# Minibinder design against a Saccharopolyspora peptidase C39-like protein

The target was a peptidase C39-like domain-containing protein from Saccharopolyspora.

Target sequence: MLLRVEPTEHGPDRTHGSGPAQHVLALVVERQERADWCWAAVACSVARFWGCHDWSQERVAAATPRPGQPSSGSDFARLDDALSAVGCFDHWSPGHPGFARLATEIAVGRPVGVQVQAADFAHFVLVIGYHRGRRELQIADPAHGPSVQPCDRFPICYPPVPGFWQGTYWTRPPVNR

Starting binder: MEKERKEFEKFLDKFLEKLSDPDADGYISKMKFRDREEFREVIKALIDIYKANGFDVKPYVERLKKQ

A model of the two together, with the target as the first chain:
Amino acid sequence: MLLRVEPTEHGPDRTHGSGPAQHVLALVVERQERADWCWAAVACSVARFWGCHDWSQERVAAATPRPGQPSSGSDFARLDDALSAVGCFDHWSPGHPGFARLATEIAVGRPVGVQVQAADFAHFVLVIGYHRGRRELQIADPAHGPSVQPCDRFPICYPPVPGFWQGTYWTRPPVNR
Amino acid sequence: MEKERKEFEKFLDKFLEKLSDPDADGYISKMKFRDREEFREVIKALIDIYKANGFDVKPYVERLKKQ
């Protein structure tokens, strides 16, 4: 569930990112077309968010390298490679970067990719919003739909997928917009 | 939650075991880490999450130092 609320207050947050008390990006993530294409859906949706409408998940998949993958098995790619294929990858960092850093990124208009690490697979979702007073994140999930997650619990608790926040994929607008 | 904490501890224990295993490159690649250095950095980040939740991280820090 995506929450669209207008910012109303900035004052009590001691972490002091600039920007409103809450913000949600106008990004609706595509439902993944295949069970193993969360990376393609996320990358395609990020590209569309920044005005690049010529991508499809199939086109993203055709453009994304799969280094180190066996020739058989699931069709999985890393999100940094998929975002790079659409021109929207900035950098990767390990683990959860903290609420203030996420809120700052959303406030300047940049969705943030998240790798949720389960026991035997990885899943990619997007942070597209925050609420500073409640310390909540709005999550766009190409498999499980929108949700609101407590930032203080999401590092180890993501109810749609039992797993943890393994890494963060920072995005950027494409150079040739 | 106690259930999520127990699952997190299982991941952390398994990751530290695999980091010390010279034959674990297949596992590391399957779990979509780029290499052992990225894997080690993620383990550090997980230990920090565990500490921030008020848990004793000393055993995990000592295991990581032995790598």
């Amino acid at each position: 569930m995506l929450l669209r609320v207008e910012p109303t207050e900035h004052g009590p947050d001691r972490t002091h990112g600039s920007g409103p008390a809450q913000h949600v990006l106008a990004l609706v993530v595509e439902r993944q077309e295949r069970a193993d294409w969360c990376w393609a859906a996320v990358a395609c949706s990020v590209a569309r968010f920044w005005g690049c409408h010529d991508w499809s998940q199939e086109r993203v998949a055709a453009a994304t390298p799969r280094p180190g993958q066996p020739s058989s098995g699931s069709d999985f790619a890393r999100l940094d490679d998929a975002l790079s294929a659409v021109g929207c990858f900035d950098h990767w960092s390990p683990g959860h970067p903290g609420f203030a850093r996420l809120a700052t990124e959303i406030a300047v208009g940049r969705p943030v990719g998240v790798q949720v690490q389960a026991a035997d697979f990885a899943h990619f979702v997007l942070v597209i919003g925050y609420h500073r007073g409640r310390r909540e994140l709005q999550i766009a999930d190409p498999a499980h739909g929108p949700s609101v997650q407590p930032c203080d619990r999401f590092p180890i608790c993501y109810p749609p997928v039992p797993g943890f926040w393994q890494g963060t994929y920072w995005t950027r607008p494409p150079v040739n917009r | 939650m106690e259930k999520e904490r127990k699952e997190f501890e299982k991941f952390l224990d398994k990751f530290l075991e695999k980091l010390s295993d010279p034959d674990a490159d297949g596992y590391i690649s399957k779990m979509k880490f780029r290499d052992r250095e990225e894997f080690r950095e993620v383990i550090k980040a997980l230990i920090d999450i565990y500490k921030a939740n008020g848990f004793d991280v000393k055993p995990y820090v000592e295991r990581l130092k032995k790598q």

All structures were computed, and every verdict on binding comes from a prediction of the interface rather than a measurement.

Mutant 1. The binder mutations M31->Q and E38->Y were predicted to impair binding severely. In the starting design, M31 on helix 2 lay against target Q117, while E38 on helix 3 touched target W92 and formed a salt bridge with target R78. Tyrosine cannot supply that charge, but the mutant could not be placed reliably, leaving the cause uncertain.

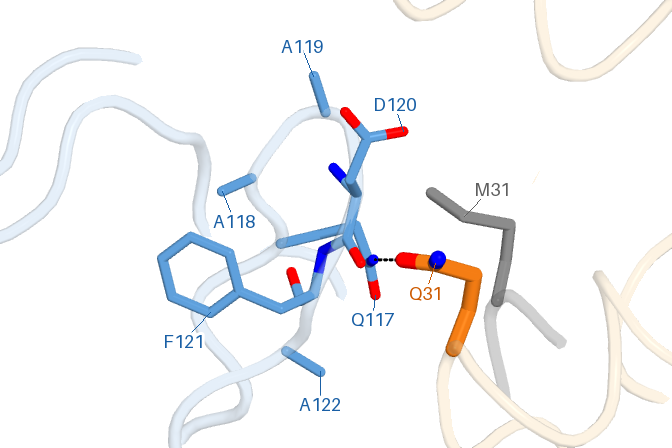
M31->Q near target Q117, A119 and D120, with the old side chain gray, the new one orange and target residues blue. Each close-up shows one of several predicted models, with close polar atoms joined by dashes; some don't hold up in repeat predictions, and the text doesn't count them.

Mutant 2. E4->D with K44->E scored above the starting design. The shorter acid on helix 1 stayed against target C157 and gained a salt bridge to target R153, a plausible source of the improvement. Position 44 on helix 3 made no lasting target contact in either form. Binder M31 also gained a backbone hydrogen bond to target Q117. This became the running best.

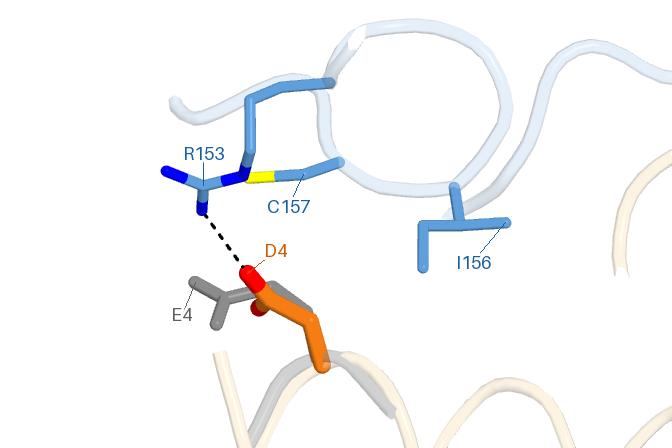
E4->D near target R153, I156 and C157.

Mutant 3. F11->N with A45->K was expected to hurt badly. F11 on helix 1 had covered target A118, A119 and F164. Asparagine kept much of that contact and hydrogen-bonded to the target's A119 backbone, but probably replaced the nonpolar ring poorly. On helix 3, K45 put a long, charged side chain against target P94, another possible cost.

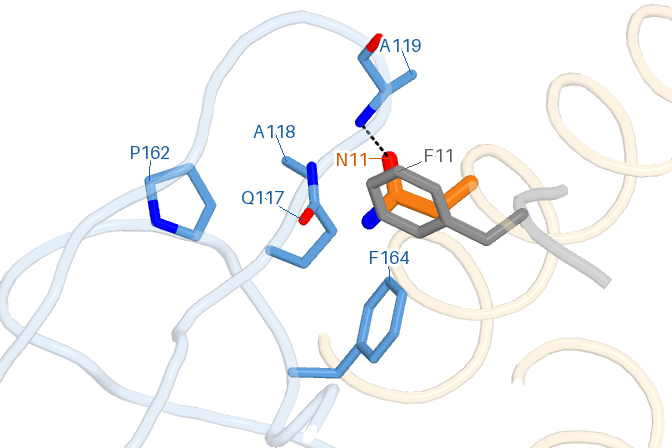
F11->N near target A118, A119 and F164.

Mutant 4. M31->I and R34->L together scored far below the running best. I31 still touched target Q117 but lost the backbone hydrogen bond to it. In the binder's loop, R34 had lain along target R78, despite their like charges, and formed a salt bridge with target D80; leucine touched target W92 instead. The binder shifted, and its K32 and E38 lost their polar links to target R78, suggesting a wider disturbance.

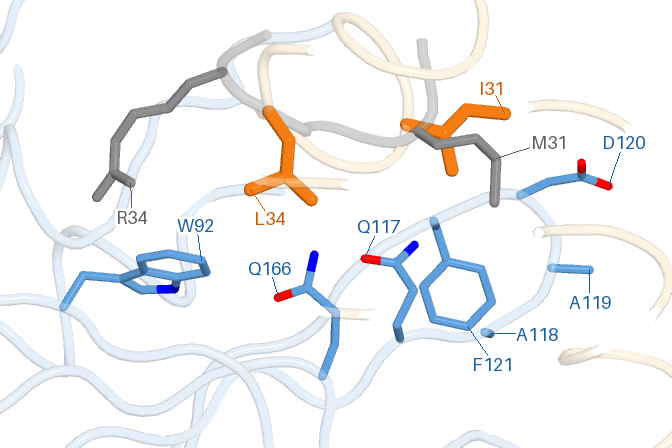
M31->I and R34->L near target W92, Q117, A119 and Q166.

Mutant 5. E38->A with A45->E was predicted to be damaging. A38 retained contact with target W92 but could not pair with target R78, while E45 brought a charge against target P94 and G95. Either the lost salt bridge or the added bulk could explain why the binder moved.

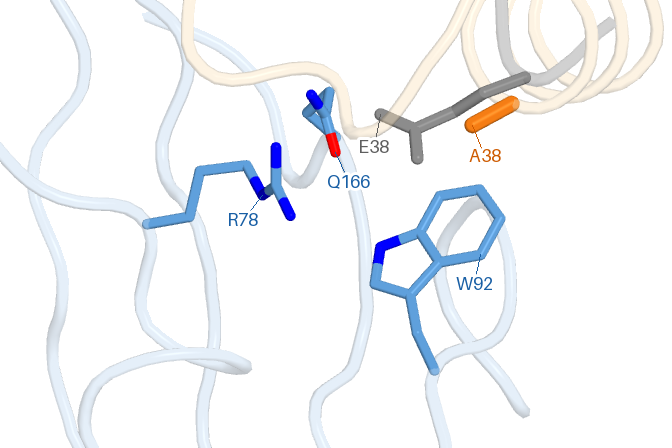
E38->A near target R78, W92 and Q166.

Mutant 6. The pair R34->F and A45->G was expected to hurt greatly, and no dependable binding arrangement emerged. Phenylalanine removed the charge that had paired with target D80. Glycine removed the methyl group resting on target P94 and may also have loosened helix 3.

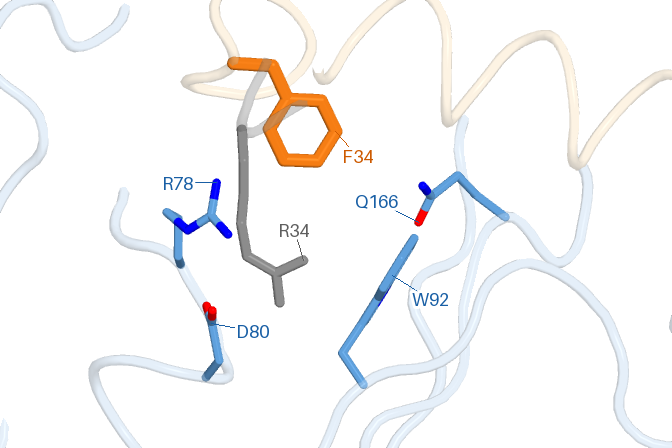
R34->F near target R78, D80 and W92.

Mutant 7. E38->W with E41->S, both on helix 3, scored well below the running best. Tryptophan gave up the acid facing target R78, and serine shortened a side chain that had touched target P94. The complex was too uncertain to interpret, although this again pointed to a need for charge at position 38.

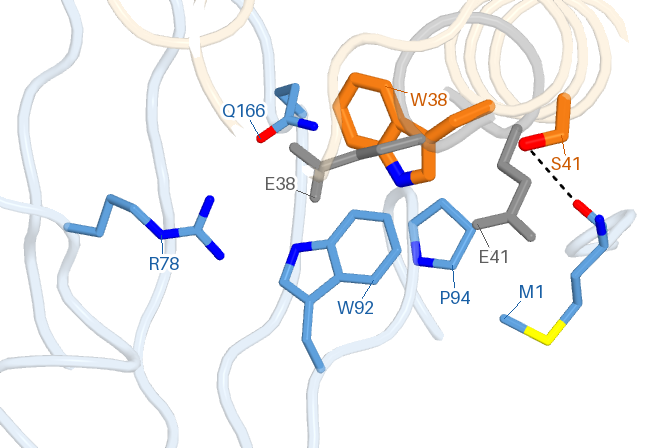
E38->W and E41->S near target R78, W92 and P94.

Mutant 8. R34->K with I49->L was predicted to improve binding. K34 stayed against target R78 without the salt bridge to target D80, so that bridge appeared dispensable. On helix 3, L49 kept target P155 and also reached target L3 and V5, nonpolar partners suited to leucine. Binder N53 gained contact with target L3 and a hydrogen bond to the target's R4 backbone. This broader coverage may explain the gain, and both mutations were carried forward.

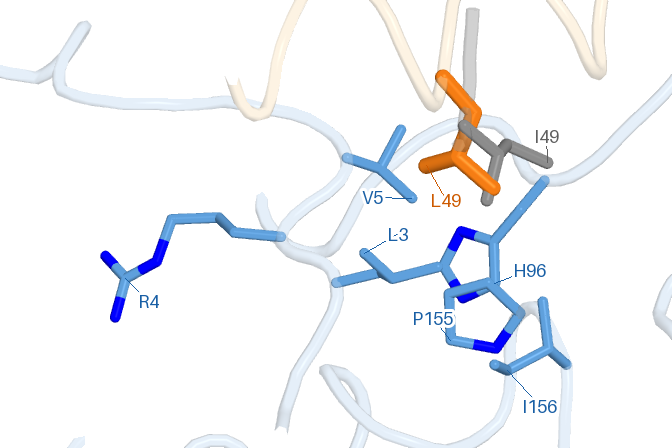
I49->L near target L3, V5 and P155.

Mutant 9. Combining M31->H with F33->I was predicted to be highly damaging. H31 lost target A119, and its backbone hydrogen bond moved from target Q117 to Q115. In the loop, I33 touched target Q166 as phenylalanine had. Losses spread further, including binder F8's contact with target F164 and binder E38's salt bridge, so the new shapes probably seated the binder less well.

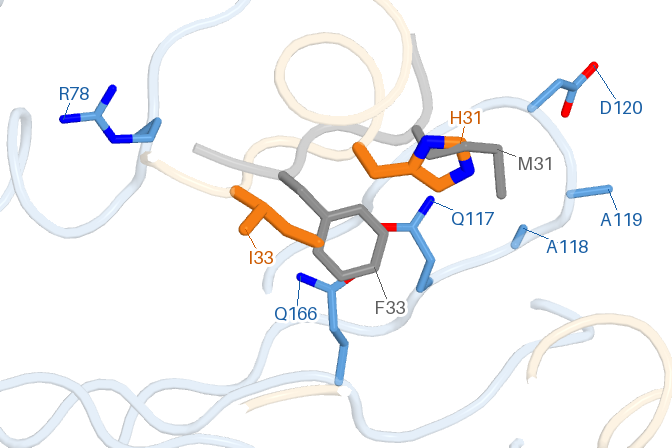
M31->H and F33->I near target Q117, A119 and Q166.

Mutant 10. F15->M with A52->L was predicted to be tolerated, scoring about level with the running best. M15 on helix 1 preserved nonpolar contact with target F164. On helix 3, A52 had touched target P7; leucine added target V5 and E6 and a backbone hydrogen bond to target R4. The extra contacts brought no net gain, and neither mutation was kept.

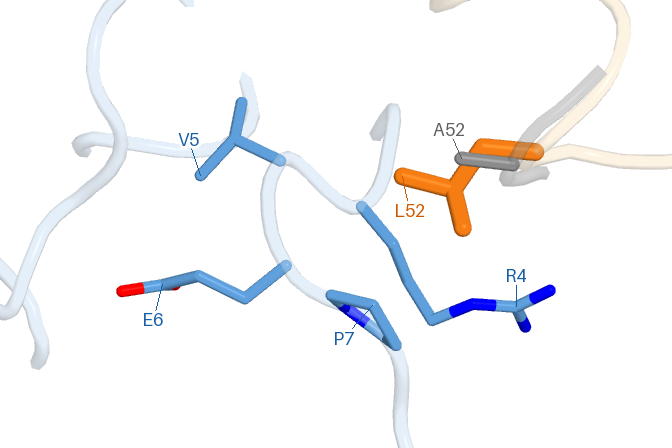
A52->L near target R4, V5, E6 and P7.

Mutant 11. M1->S with M31->R scored below the running best. The binder's first residue only grazed the target in either form. R31 kept the backbone hydrogen bond to target Q117, added one to the target's A119 backbone and formed a salt bridge with target D120. However, binder F8 lost target F164 and binder L49 lost target P155, which may have outweighed the polar gains.

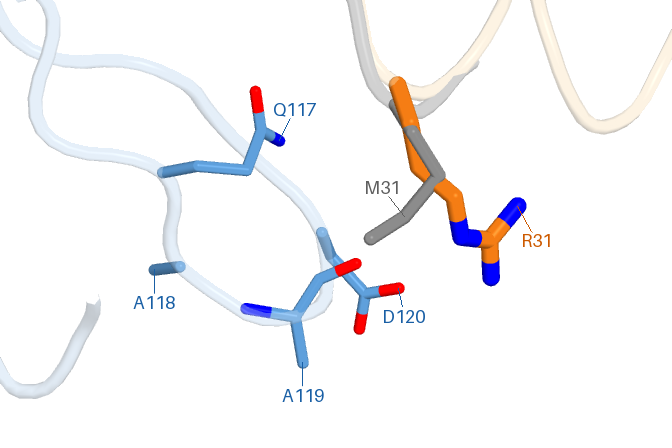
M31->R near target Q117, A119 and D120.

Mutant 12. F8->A with A45->L was predicted to impair binding greatly. F8 on helix 1 had rested on target I156 and F164, whereas alanine made no consistent contact. L45 still met target P94, but the binder shifted. Both the missing ring and crowding at position 45 were plausible causes.

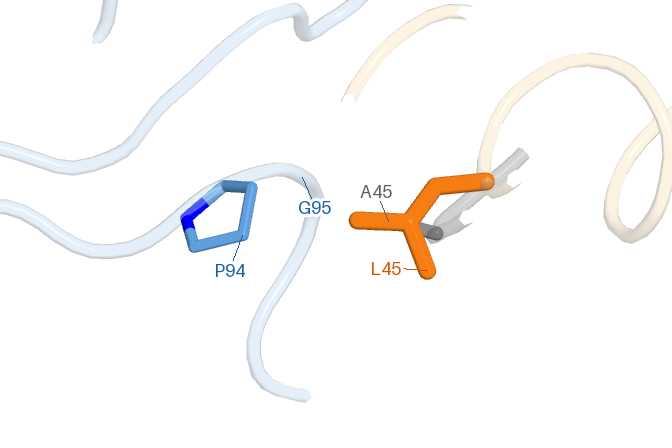
A45->L near target P94 and G95.

Mutant 13. F15->E and K34->I were expected to do substantial harm. Unlike methionine, glutamate at position 15 lost target F164, consistent with a need for a nonpolar side chain. I34 merely brushed target R78 and Q166, where lysine had lain along R78. The binder moved, and its F11 and M31 both lost target A119.

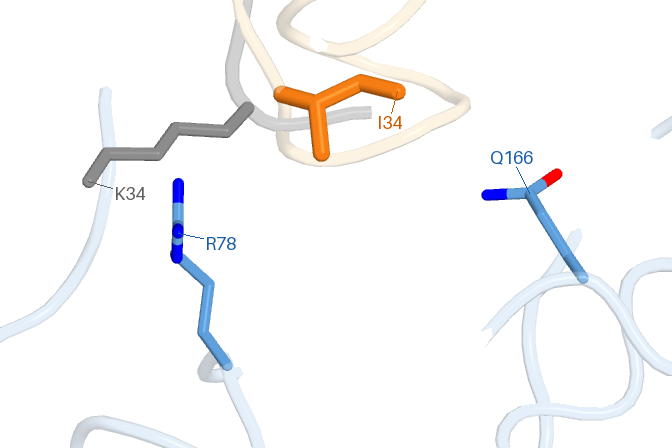
K34->I near target R78 and Q166.

Mutant 14. A45->G with L49->E scored far below the running best and gave no trustworthy complex. Glutamate introduced a charge where leucine had met target L3, V5 and P155, probably a poor match. Glycine again stripped away the side chain facing target P94, so neither mutation could be blamed alone.

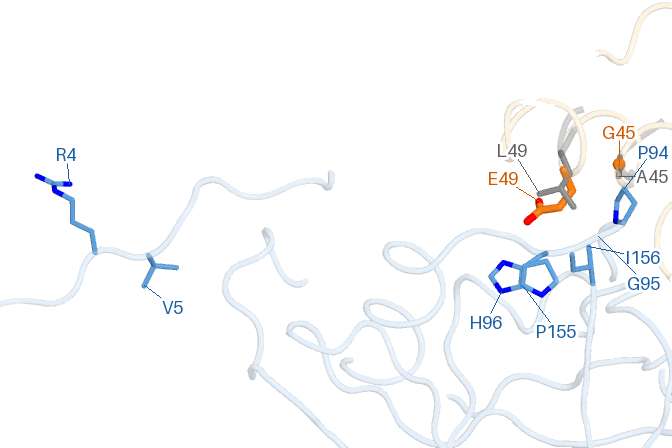
L49->E and A45->G near target V5, P94 and P155.

Mutant 15. F11->P with F55->Y was predicted to be very damaging. P11 kept target A118 and F164 but lost A119, and proline probably distorted helix 1. Binder loop residue F55 had touched target L3, a contact the more polar tyrosine did not hold. The binder shifted, and its L49 also lost target L3.

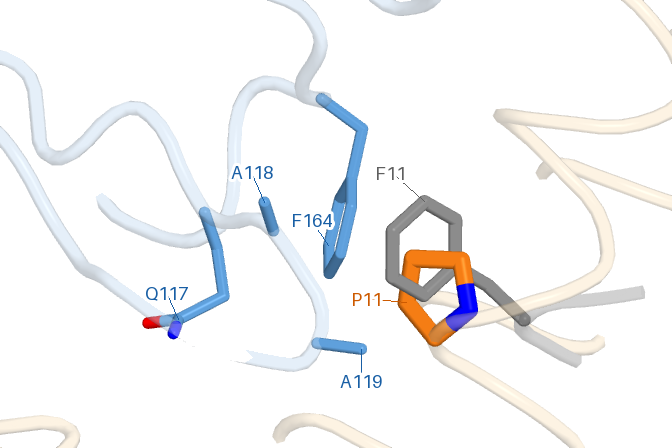
F11->P near target A118, A119 and F164.

Mutant 16. E41->L with L46->M, both on helix 3, was predicted to be advantageous. L41 met target W92 and P94 as glutamate had, but a nonpolar side chain probably suited those rings better. M46 remained against target F164, and binder K32 regained its backbone hydrogen bond to target R78, lost in mutant 8. The mutations were not tested separately, and both entered the running best.

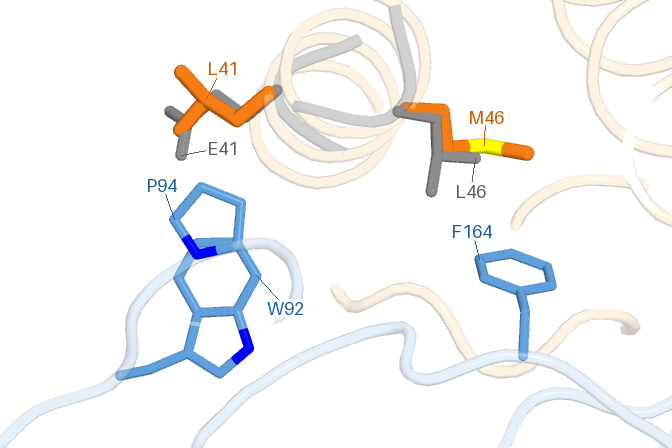
E41->L and L46->M near target W92, P94 and F164.

Mutant 17. G26->A with K32->G scored about the same as the running best. On helix 2, A26 just reached target Q69, where glycine had made no lasting contact. G32 lost lysine's contacts with target F76 and A122 but kept the hydrogen bond to target R78, suggesting that the backbone mattered more here. Neither mutation was kept.

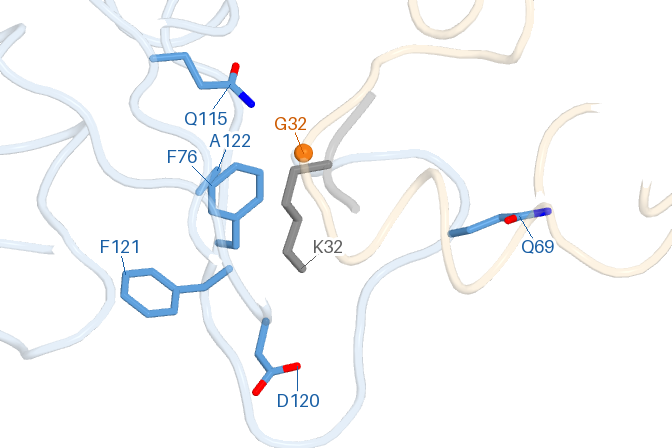
K32->G near target F76, Q115 and A122.

The best design overall was mutant 16, carrying E4->D, R34->K, E41->L, K44->E, L46->M and I49->L. It scored far above the start, with a confidently predicted interface.

Final binder: MEKDRKEFEKFLDKFLEKLSDPDADGYISKMKFKDREEFRLVIEAMIDLYKANGFDVKPYVERLKKQ

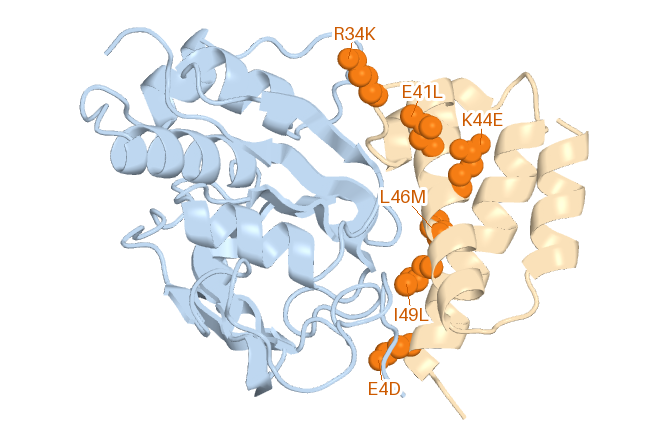
The final complex, with the target pale blue, the binder pale orange and side chains that differ from the start as orange spheres.

Because mutations came in pairs, preferences at single positions remain inferences. The predictions favored nonpolar coverage of target F164 and nearby I156, A118 and A119, using binder F8, F11, F15 and M46; methionine was tolerated at position 15. Along binder helix 3, they favored L41 and V42 against target W92 and P94, a small alanine at 45, and L49 against target L3 and P155.

Near target R78, the predictions favored an acid at binder position 38 and a long basic side chain at 34, while position 32 appeared to need mainly its backbone. Methionine was the preferred residue at binder position 31, beside target Q117 and A119. Aspartate at binder position 4 was also favored, although its salt bridge to target R153 was absent from the final model.

The predictions argued against removing the binder's rings at 8 or 11, placing acids at 15 or 49, putting hydrophobic residues at 34, and replacing M31, E38 or A45. Added polar contacts did not ensure better predicted binding when nonpolar packing was lost.